# Mutations in a minibinder against a bacterial DUF4065 domain-containing protein

Target sequence: MPQLLPVPAMIIAEYILNRRHQQNLETTPLSLLKLVYLSHGWFLGIYKSPLIIETVEAWPYGPVIPIIYRRFQSYGGSPIDLIPADNAEKLTSKQRAVVDATLDAYKGFDSWALSAITHEEGTPWDQVSGRGWGVVIPNSLIQEHYADLYEA

Starting binder sequence: MKLTLKEILEESIKFVEKVFKNDEKAKEGFKKRAKELIKQVEENDDEEFNKEFIGFYLHFLEDIVRSKGLDTPENIKFIKFLKSFLQ

Here is the predicted structure of the unmutated complex.
């Protein structure tokens, strides 16, 4: 498998849900959205290629991947209690390593903390949010932000 | 009783002022977003588009109320009541 070919965001979301369930960590729809986004951001920053196929949009309280929000929004603000199949074999070793490192780095962050770091001043979200809700956050902005953080 | 999209957001502001009375950052953050959504509703006729962002706002409000330990049965019931008008 090509190490850099992006995958559907739902594959990443399900992988994250499965891994966090294995760790006895609760995941709400909002925290899941941010963890997928952060995984995508770090992958862009490290490898200069997208992790996910779908575009990221600027919504209130930070970046959103709409297909993932719409899939899980019925849980509202409550933990997702669905345990999806393990998607590890659908990901390359580089993809898994970045997602796993992302989950480890943000392990103690709740939705408020994840929201805050993804929509602070200077973030890719912040750079486009004044243009209305639902606007695309270009991968180039996401890549630049996380490349700077990775290389600092 | 039926609430318009704008009225849902106005009621959410009253709720946010009460529930986050001791958390200025959360209070002002949620109020700011609610006011932005009110402006969106006033400027944009796409009701389903507006409902999606208001629903997102209310889901996030519920998530944060729970994570901050402010999730009394009354508070959760009120948030769900507001969501019911988005049907």
């Amino acid at each position: 498998m090509p190490q850099l070919l992006p995958v559907p965001a739902m594959i990443i979301a399900e992988y994250i849900l499965n891994r966090r369930h294995q760790q006895n960590l609760e995941t709400t729809p909002l925290s899941l959205l941010k963890l997928v986004y952060l995984s995508h951001g770090w992958f862009l920053g490290i490898y200069k290629s997208p992790l996910i196929i779908e575009t990221v949009e600027a919504w209130p309280y930070g970046p959103v991947i709409p297909i993932i929000y719409r899939r899980f929004q019925s849980y509202g603000g409550s933990p997702i209690d669905l345990i999806p199949a393990d998607n590890a074999e659908k990901l390359t070793s580089k993809q898994r390593a970045v997602v796993d490192a992302t989950l480890d780095a943000y392990k103690g962050f709740d939705s408020w903390a994840l929201s805050a770091i993804t929509h602070e001043e200077g973030t890719p979200w912040d750079q486009v949010s004044g243009r209305g809700w639902g606007v695309v956050i270009p991968n180039s902005l996401i890549q630049e932000h996380y490349a700077d953080l990775y290389e600092a | 009783m039926k609430l318009t999209l704008k009225e849902i957001l106005e009621e959410s502001i009253k709720f946010v002022e009460k529930v986050f009375k001791n958390d200025e950052k959360a209070k002002e953050g949620f109020k700011k977003r609610a006011k932005e959504l009110i402006k969106q509703v006033e400027e944009n006729d796409d009701e389903e588009f507006n409902k999606e962002f208001i629903g997102f706002y209310l889901h996030f409000l519920e998530d944060i109320v729970r994570s901050k330990g402010l999730d009394t049965p009354e508070n959760i019931k009120f948030i769900k009541f507001l969501k019911s008008f988005l049907q």

All structures and effects reported here were computed, not measured, and real binding may differ.

## R33V/E52W/D63Y

For the R33V/E52W/D63Y mutant, the predicted strength of binding shrank sharply. In the starting design, the first baseline, binder R33 rested against target P60 and Y61, E52 formed a salt bridge with target R70, and D63 hydrogen-bonded to target T28 and S111. The mutations removed all three charges, but the mutant could not be placed reliably, so its new contacts remained unknown.

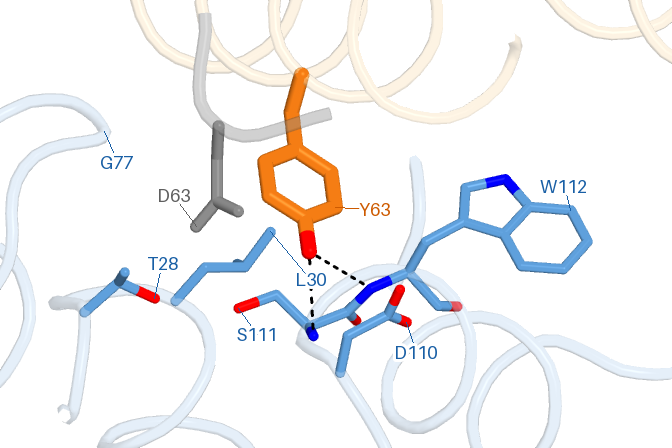
D63Y near target T28, S111 and W112, with the old side chain gray, the new one orange and target residues blue. Dashes in these pictures mark polar contacts in a single prediction; some don't hold up in repeat predictions, and the text doesn't count them.

## E52W/F53Y/F60T

E52W/F53Y/F60T greatly weakened predicted affinity for the target. Binder F53 had lain against target W59, P60 and W133, while F60 had occupied a largely hydrophobic site among target L30, Y61, S111, W112 and S115. A small, polar threonine would probably fill that site poorly, although no dependable complex emerged and no single mutation could be blamed.

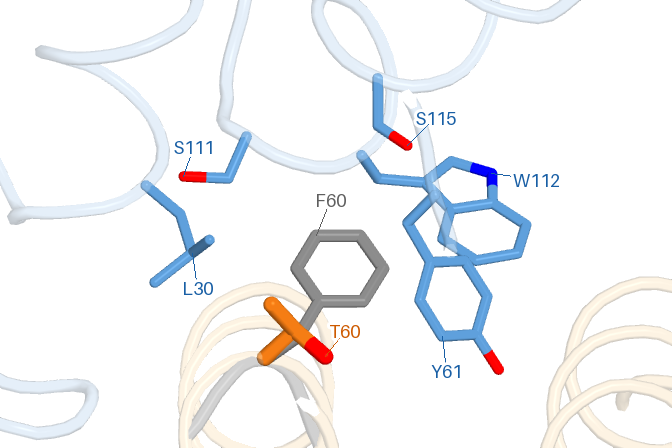
F60T, laid onto the baseline pose, among target L30, Y61, W112 and S115.

## F53Y/D63E/S67L

The mutant modeled next was F53Y/D63E/S67L, and it appeared to impair binding severely. Binder S67 had only grazed target D110. The longer glutamate might have disturbed the hydrogen bonds of binder D63, and the tyrosine added a hydroxyl to a nonpolar patch, but the binding mode was too uncertain to test either idea.

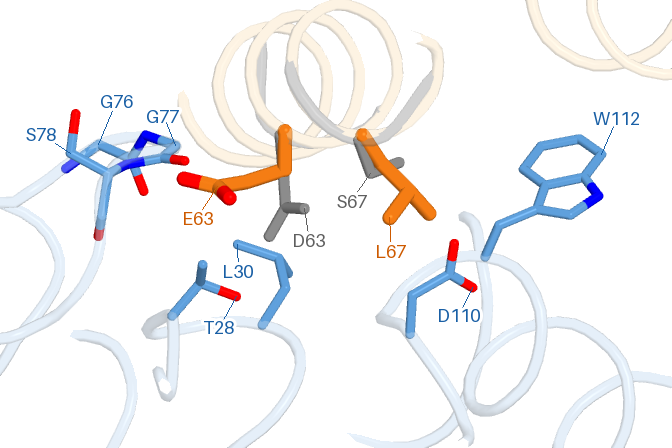
D63E and S67L, laid onto the baseline pose, near target T28, G77 and D110.

## F53H

The predicted outcome of F53H was a less stable complex. On helix 3 of the binder, the histidine still met target W133 but no longer reached W59 or P60. Binder F30 also lost touch with target W112, as did binder F60 with target S111. The smaller, more polar ring seemed a poor cover for this patch of tryptophans and proline.

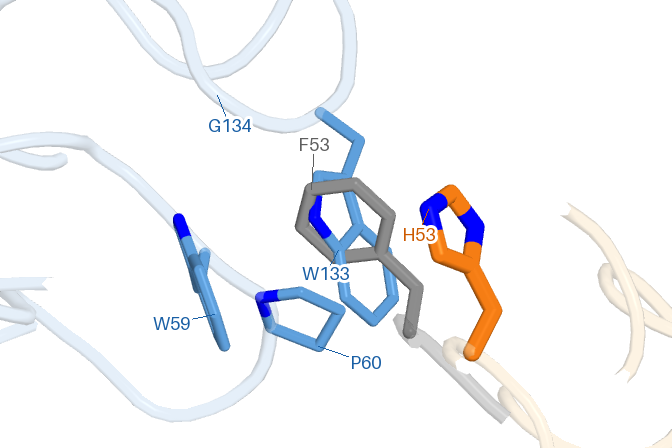
F53H beside target W59, P60 and W133.

## E52A/F60M/E62H

E52A/F60M/E62H pushed predicted binding downward. Binder A52 gave up both target W59 and the salt bridge to R70. Binder M60 retained target L30 and Y61 but lost S111, W112 and S115, whereas H62 preserved the hydrogen bond to the target G77 backbone. The losses pointed to positions 52 and 60 without separating their effects.

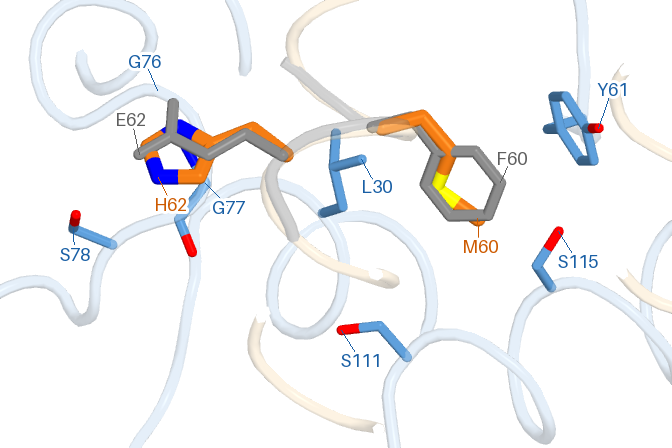
F60M and E62H with target L30, Y61, G77 and S115.

## E52I/E62Q/D63Y

For the E52I/E62Q/D63Y mutant, computed binding strength fell steeply. Three acidic residues of binder helix 3 were replaced: E52, which paired with target R70, E62, which bonded to the target G77 backbone, and D63, which bonded to target T28 and S111. No trustworthy arrangement was found, leaving the cause unresolved.

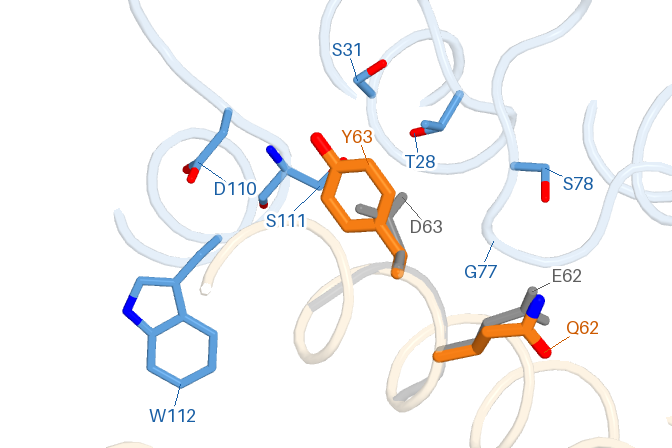
D63Y and E62Q, laid onto the baseline pose, near target T28, G77, S78 and S111.

## K25V/F49I/F60G

K25V/F49I/F60G weakened the expected affinity. Binder V25 made firmer contact with target W112 than the lysine had, while I49 lost a marginal contact with target W133. Binder G60, having no side chain, only skimmed target L30 and Y61. Emptying the phenylalanine's site was a plausible cost, though it was not tested alone.

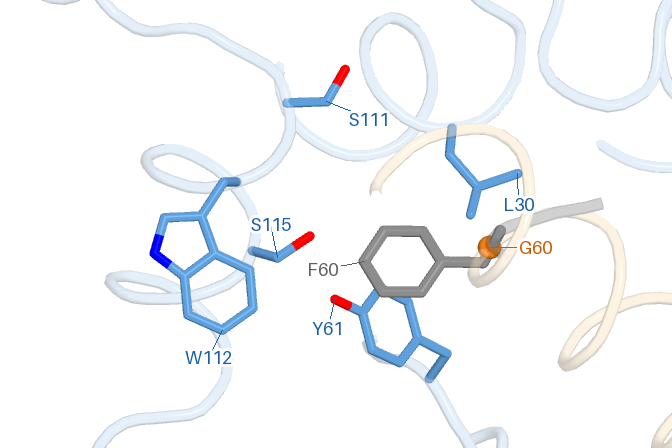
F60G among target L30, Y61, S111, W112 and S115.

## K83R

When K83R was modeled, it appeared to leave binding essentially unaffected. On binder helix 4, the lysine had brushed target G76 and G77, and the arginine brushed only G76. Exchanging one positive side chain for another at the rim probably mattered little, and the starting design remained the baseline.

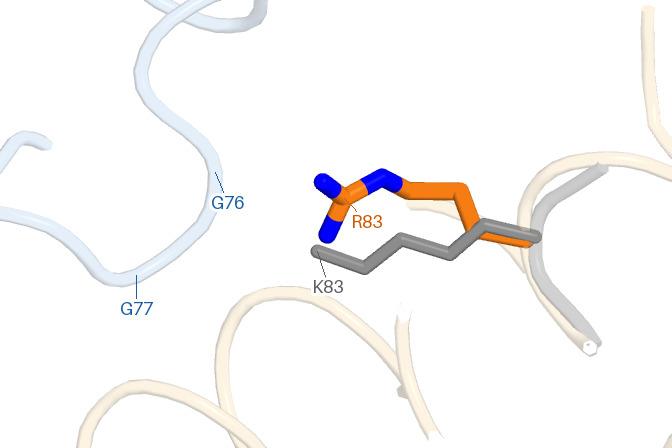
K83R near target G76 and G77.

## H59D

The computed outcome of H59D was a more stable complex. Binder H59, on helix 3, had leaned on target Y69 and G76 and hydrogen-bonded to the Q73 backbone. The aspartate kept G76 and instead formed a hydrogen bond with Y69, whose hydroxyl is a natural partner for a carboxylate.

Nearby, binder F53 gained contact with target G134, F56 with target Y61, and E62 bonded to target S78. The shorter side chain may have let the helix settle more closely. This mutant became the baseline.

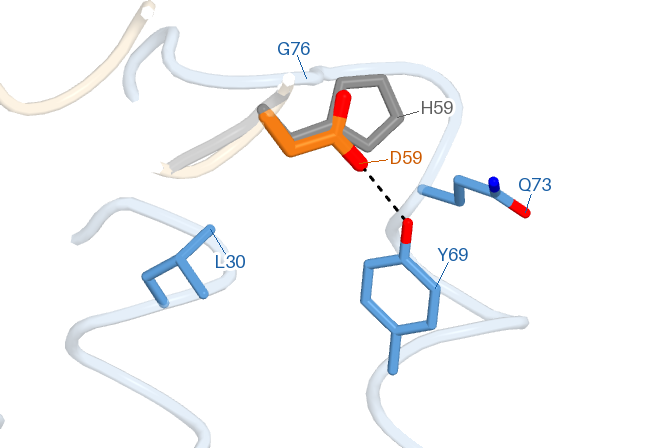
H59D beside target Y69, Q73 and G76.

## A26N

A26N moved predicted binding downward. The alanine, on binder helix 2, had sat against target W112, which the asparagine hardly reached. A backbone hydrogen bond from binder G29 to target Y61, present at the start but since lost, returned without making up the difference. A polar amide probably suited the tryptophan ring less well than a methyl group did.

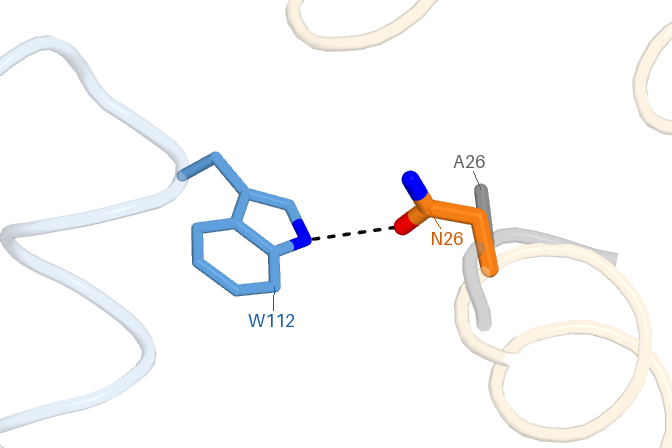
A26N next to target W112.

## E52D/F56I/F60V

For the E52D/F56I/F60V mutant, the modeled strength of binding declined. Binder D52 kept the salt bridge to target R70. However, I56 lost target L30, P60, Y61 and V64, retaining only W59 and Y69, and V60 lost target S111 and S115. The bond between binder D59 and target Y69 also disappeared. The short, branched side chains apparently could not fill the space of the two rings.

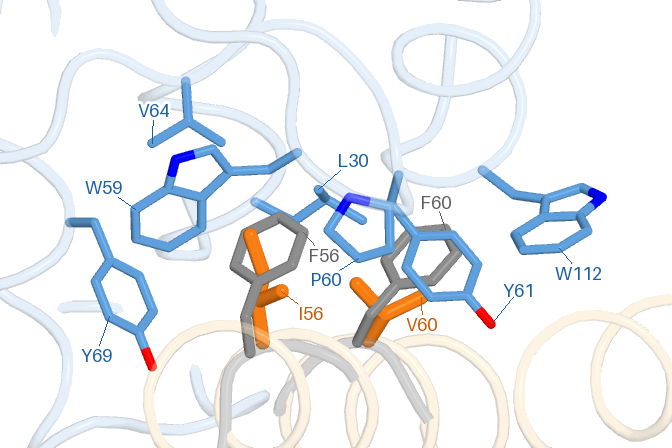
F56I and F60V with target L30, W59, Y61, Y69 and W112.

## D63Y

D63Y on its own greatly reduced predicted affinity. The tyrosine lay against target T28, L30 and S111 and bonded to the S111 backbone, but the aspartate's hydrogen bond to T28 was gone. Binder Y57 also lost target Y61, F60 lost target S111, and E62 lost its bond to target S78.

The bulky ring seemed to disturb its neighbors at a site suited to a compact hydrogen-bond acceptor. This mutation could have accounted for much of the decline in both triple mutants that contained it.

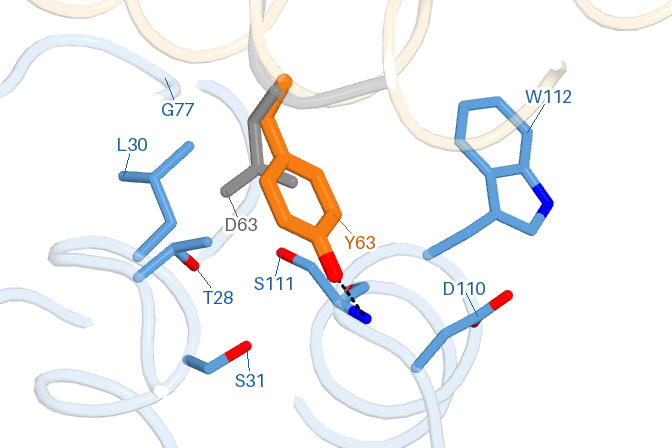
D63Y among target T28, L30, G77 and S111.

## G29S/F53M/F56Y

G29S/F53M/F56Y was modeled next, and it appeared to enhance binding. Binder G29 had only grazed target Y61, whereas S29 hydrogen-bonded to it through both backbone and side chain. Binder Y56 kept all the phenylalanine's contacts and added a hydrogen bond to target K34. Binder M53 stayed against target W59 and W133 but released P60 and G134.

In addition, binder F49 settled against target W133 and G134, and the binder F30 backbone bonded to target Y61. Adding hydrogen bonds while keeping the interface largely hydrophobic probably helped, but no mutation could be credited individually. All three joined H59D in the new baseline.

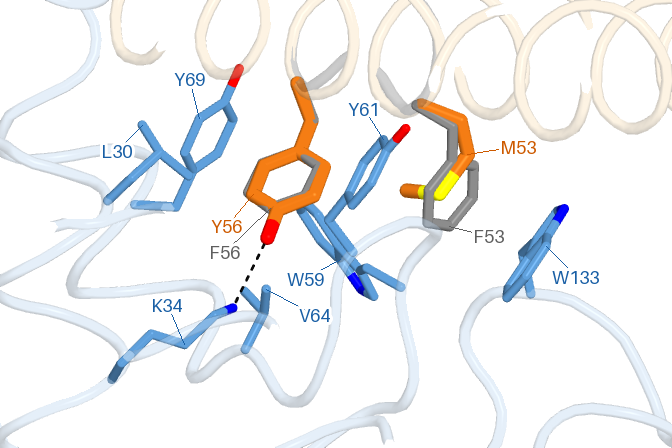
F56Y and F53M with target K34, W59, Y61, Y69 and W133.

## E52L

The predicted outcome of E52L was a complex of about the same stability. The leucine gave up the salt bridge to target R70, kept W59 and gained Y69, while binder M53 reached target P60. Extra hydrophobic contact apparently offset the lost charge pair, so loss of the bridge alone was unlikely to explain the earlier declines. The baseline kept E52.

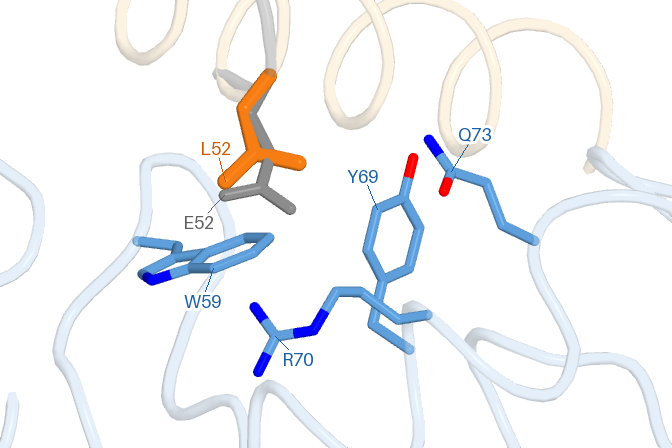
E52L beside target W59, Y69 and R70.

## F60Y

F60Y moved predicted binding neither up nor down to any clear degree. The tyrosine preserved the phenylalanine's contacts with target L30, Y61, S111, W112 and S115 and added a hydrogen bond to S115. The ring seemed to matter most, with the new bond perhaps only repaying the cost of removing the hydroxyl from water. The baseline kept F60.

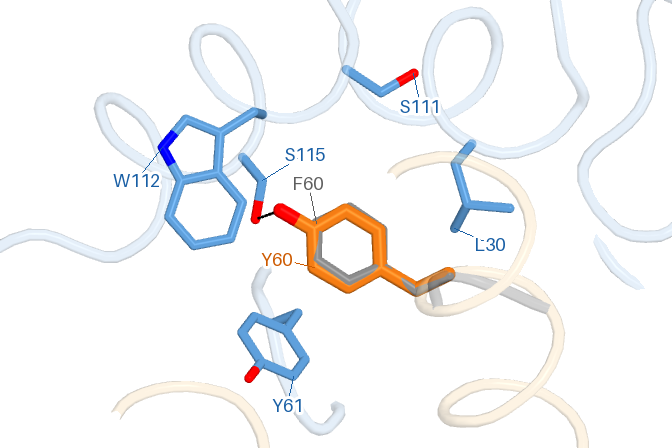
F60Y among target L30, Y61, W112 and S115.

## D59G

For the D59G mutant, the expected strength of binding dropped sharply. The glycine lost the aspartate's hydrogen bond to target Y69 and only brushed target L30, G76 and G77. Histidine and aspartate had both supplied contact and a hydrogen bond here. Glycine supplied almost nothing, and its flexibility may also have loosened binder helix 3.

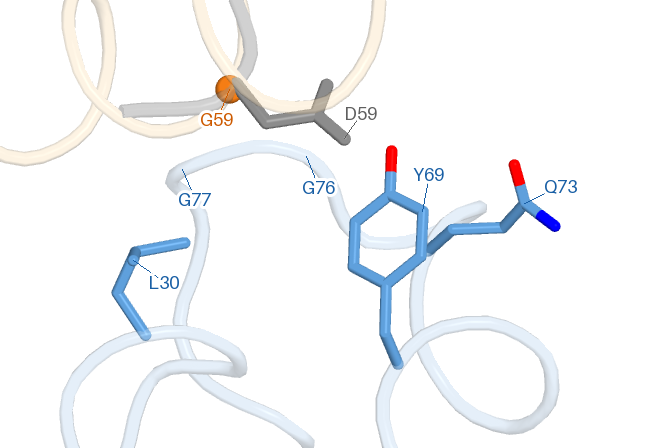
D59G near target L30, Y69, G76 and G77.

## A26Y/F49H/L70Y

A26Y/F49H/L70Y left predicted affinity roughly as it was. Binder Y26 lay against target W112, as the alanine had, suggesting room for a ring. Binder H49 traded contact with target W133 and G134 for a hydrogen bond to the W133 backbone, and binder loop position 70 remained clear of the target. A salt bridge also formed between binder K68 and target D110. Gains and losses may have canceled, and none of these mutations was carried forward.

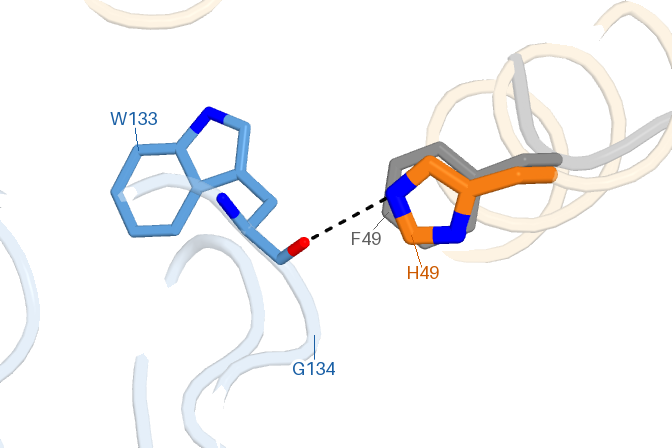
F49H beside target W133 and G134.

## E62P

In the model, E62P appeared to impair binding. The glutamate had hydrogen-bonded to target S78 and the G77 backbone, whereas the proline only grazed G77. Binder R66 also lost some of its contact with target S78. Proline lacks a polar side chain to engage this target loop and probably distorted binder helix 3 as well.

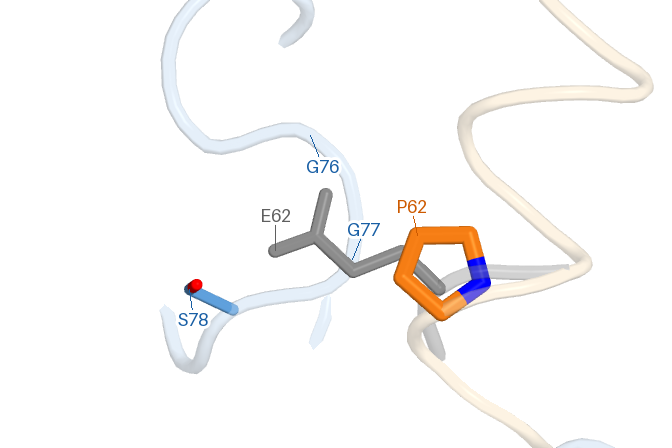
E62P near target G76, G77 and S78.

## The resulting design and the target's preferences

The best design carried G29S/F53M/F56Y/H59D. Its interface was modeled with confidence, and it was predicted to bind far better than the starting design.

Final binder sequence: MKLTLKEILEESIKFVEKVFKNDEKAKESFKKRAKELIKQVEENDDEEFNKEMIGYYLDFLEDIVRSKGLDTPENIKFIKFLKSFLQ

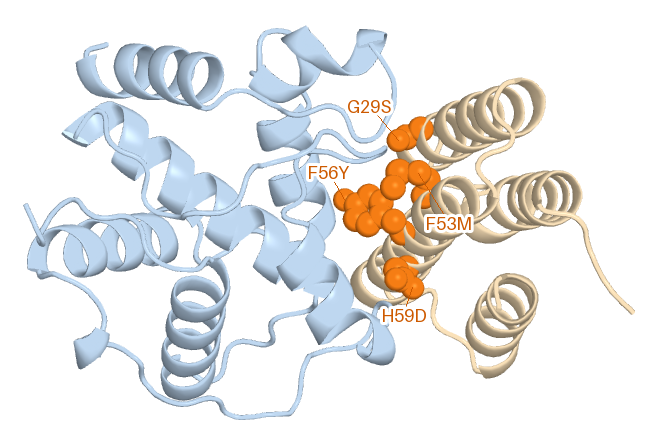
The whole final complex, with the target pale blue, the binder pale orange and the side chains that differ from the start as orange spheres.

The predictions favored an aromatic core on binder helix 3. Tyrosine at position 56 spanned target L30, W59, P60, Y61, V64 and Y69 and reached K34, while phenylalanine or tyrosine at 60 filled the site bounded by target Y61, W112 and S115. Binder position 53 suited a sizable nonpolar residue, methionine or phenylalanine, against target W59 and W133.

Beside this core, the predictions favored hydrogen-bonding side chains: binder D59 for target Y69, E62 for target G77 and S78, and D63 for target T28 and S111. On helix 2, the favored design placed binder S29 against target Y61 and A26 against target W112. Binder position 52 accepted glutamate or leucine, and 83 accepted lysine or arginine.

The predictions argued against asparagine at binder position 26, histidine at 53, proline at 62, and especially glycine at 59 and tyrosine at 63. Every mutant lacking an aromatic ring at 56 or 60 was also predicted to bind less well, although those mutations were tested only in combination.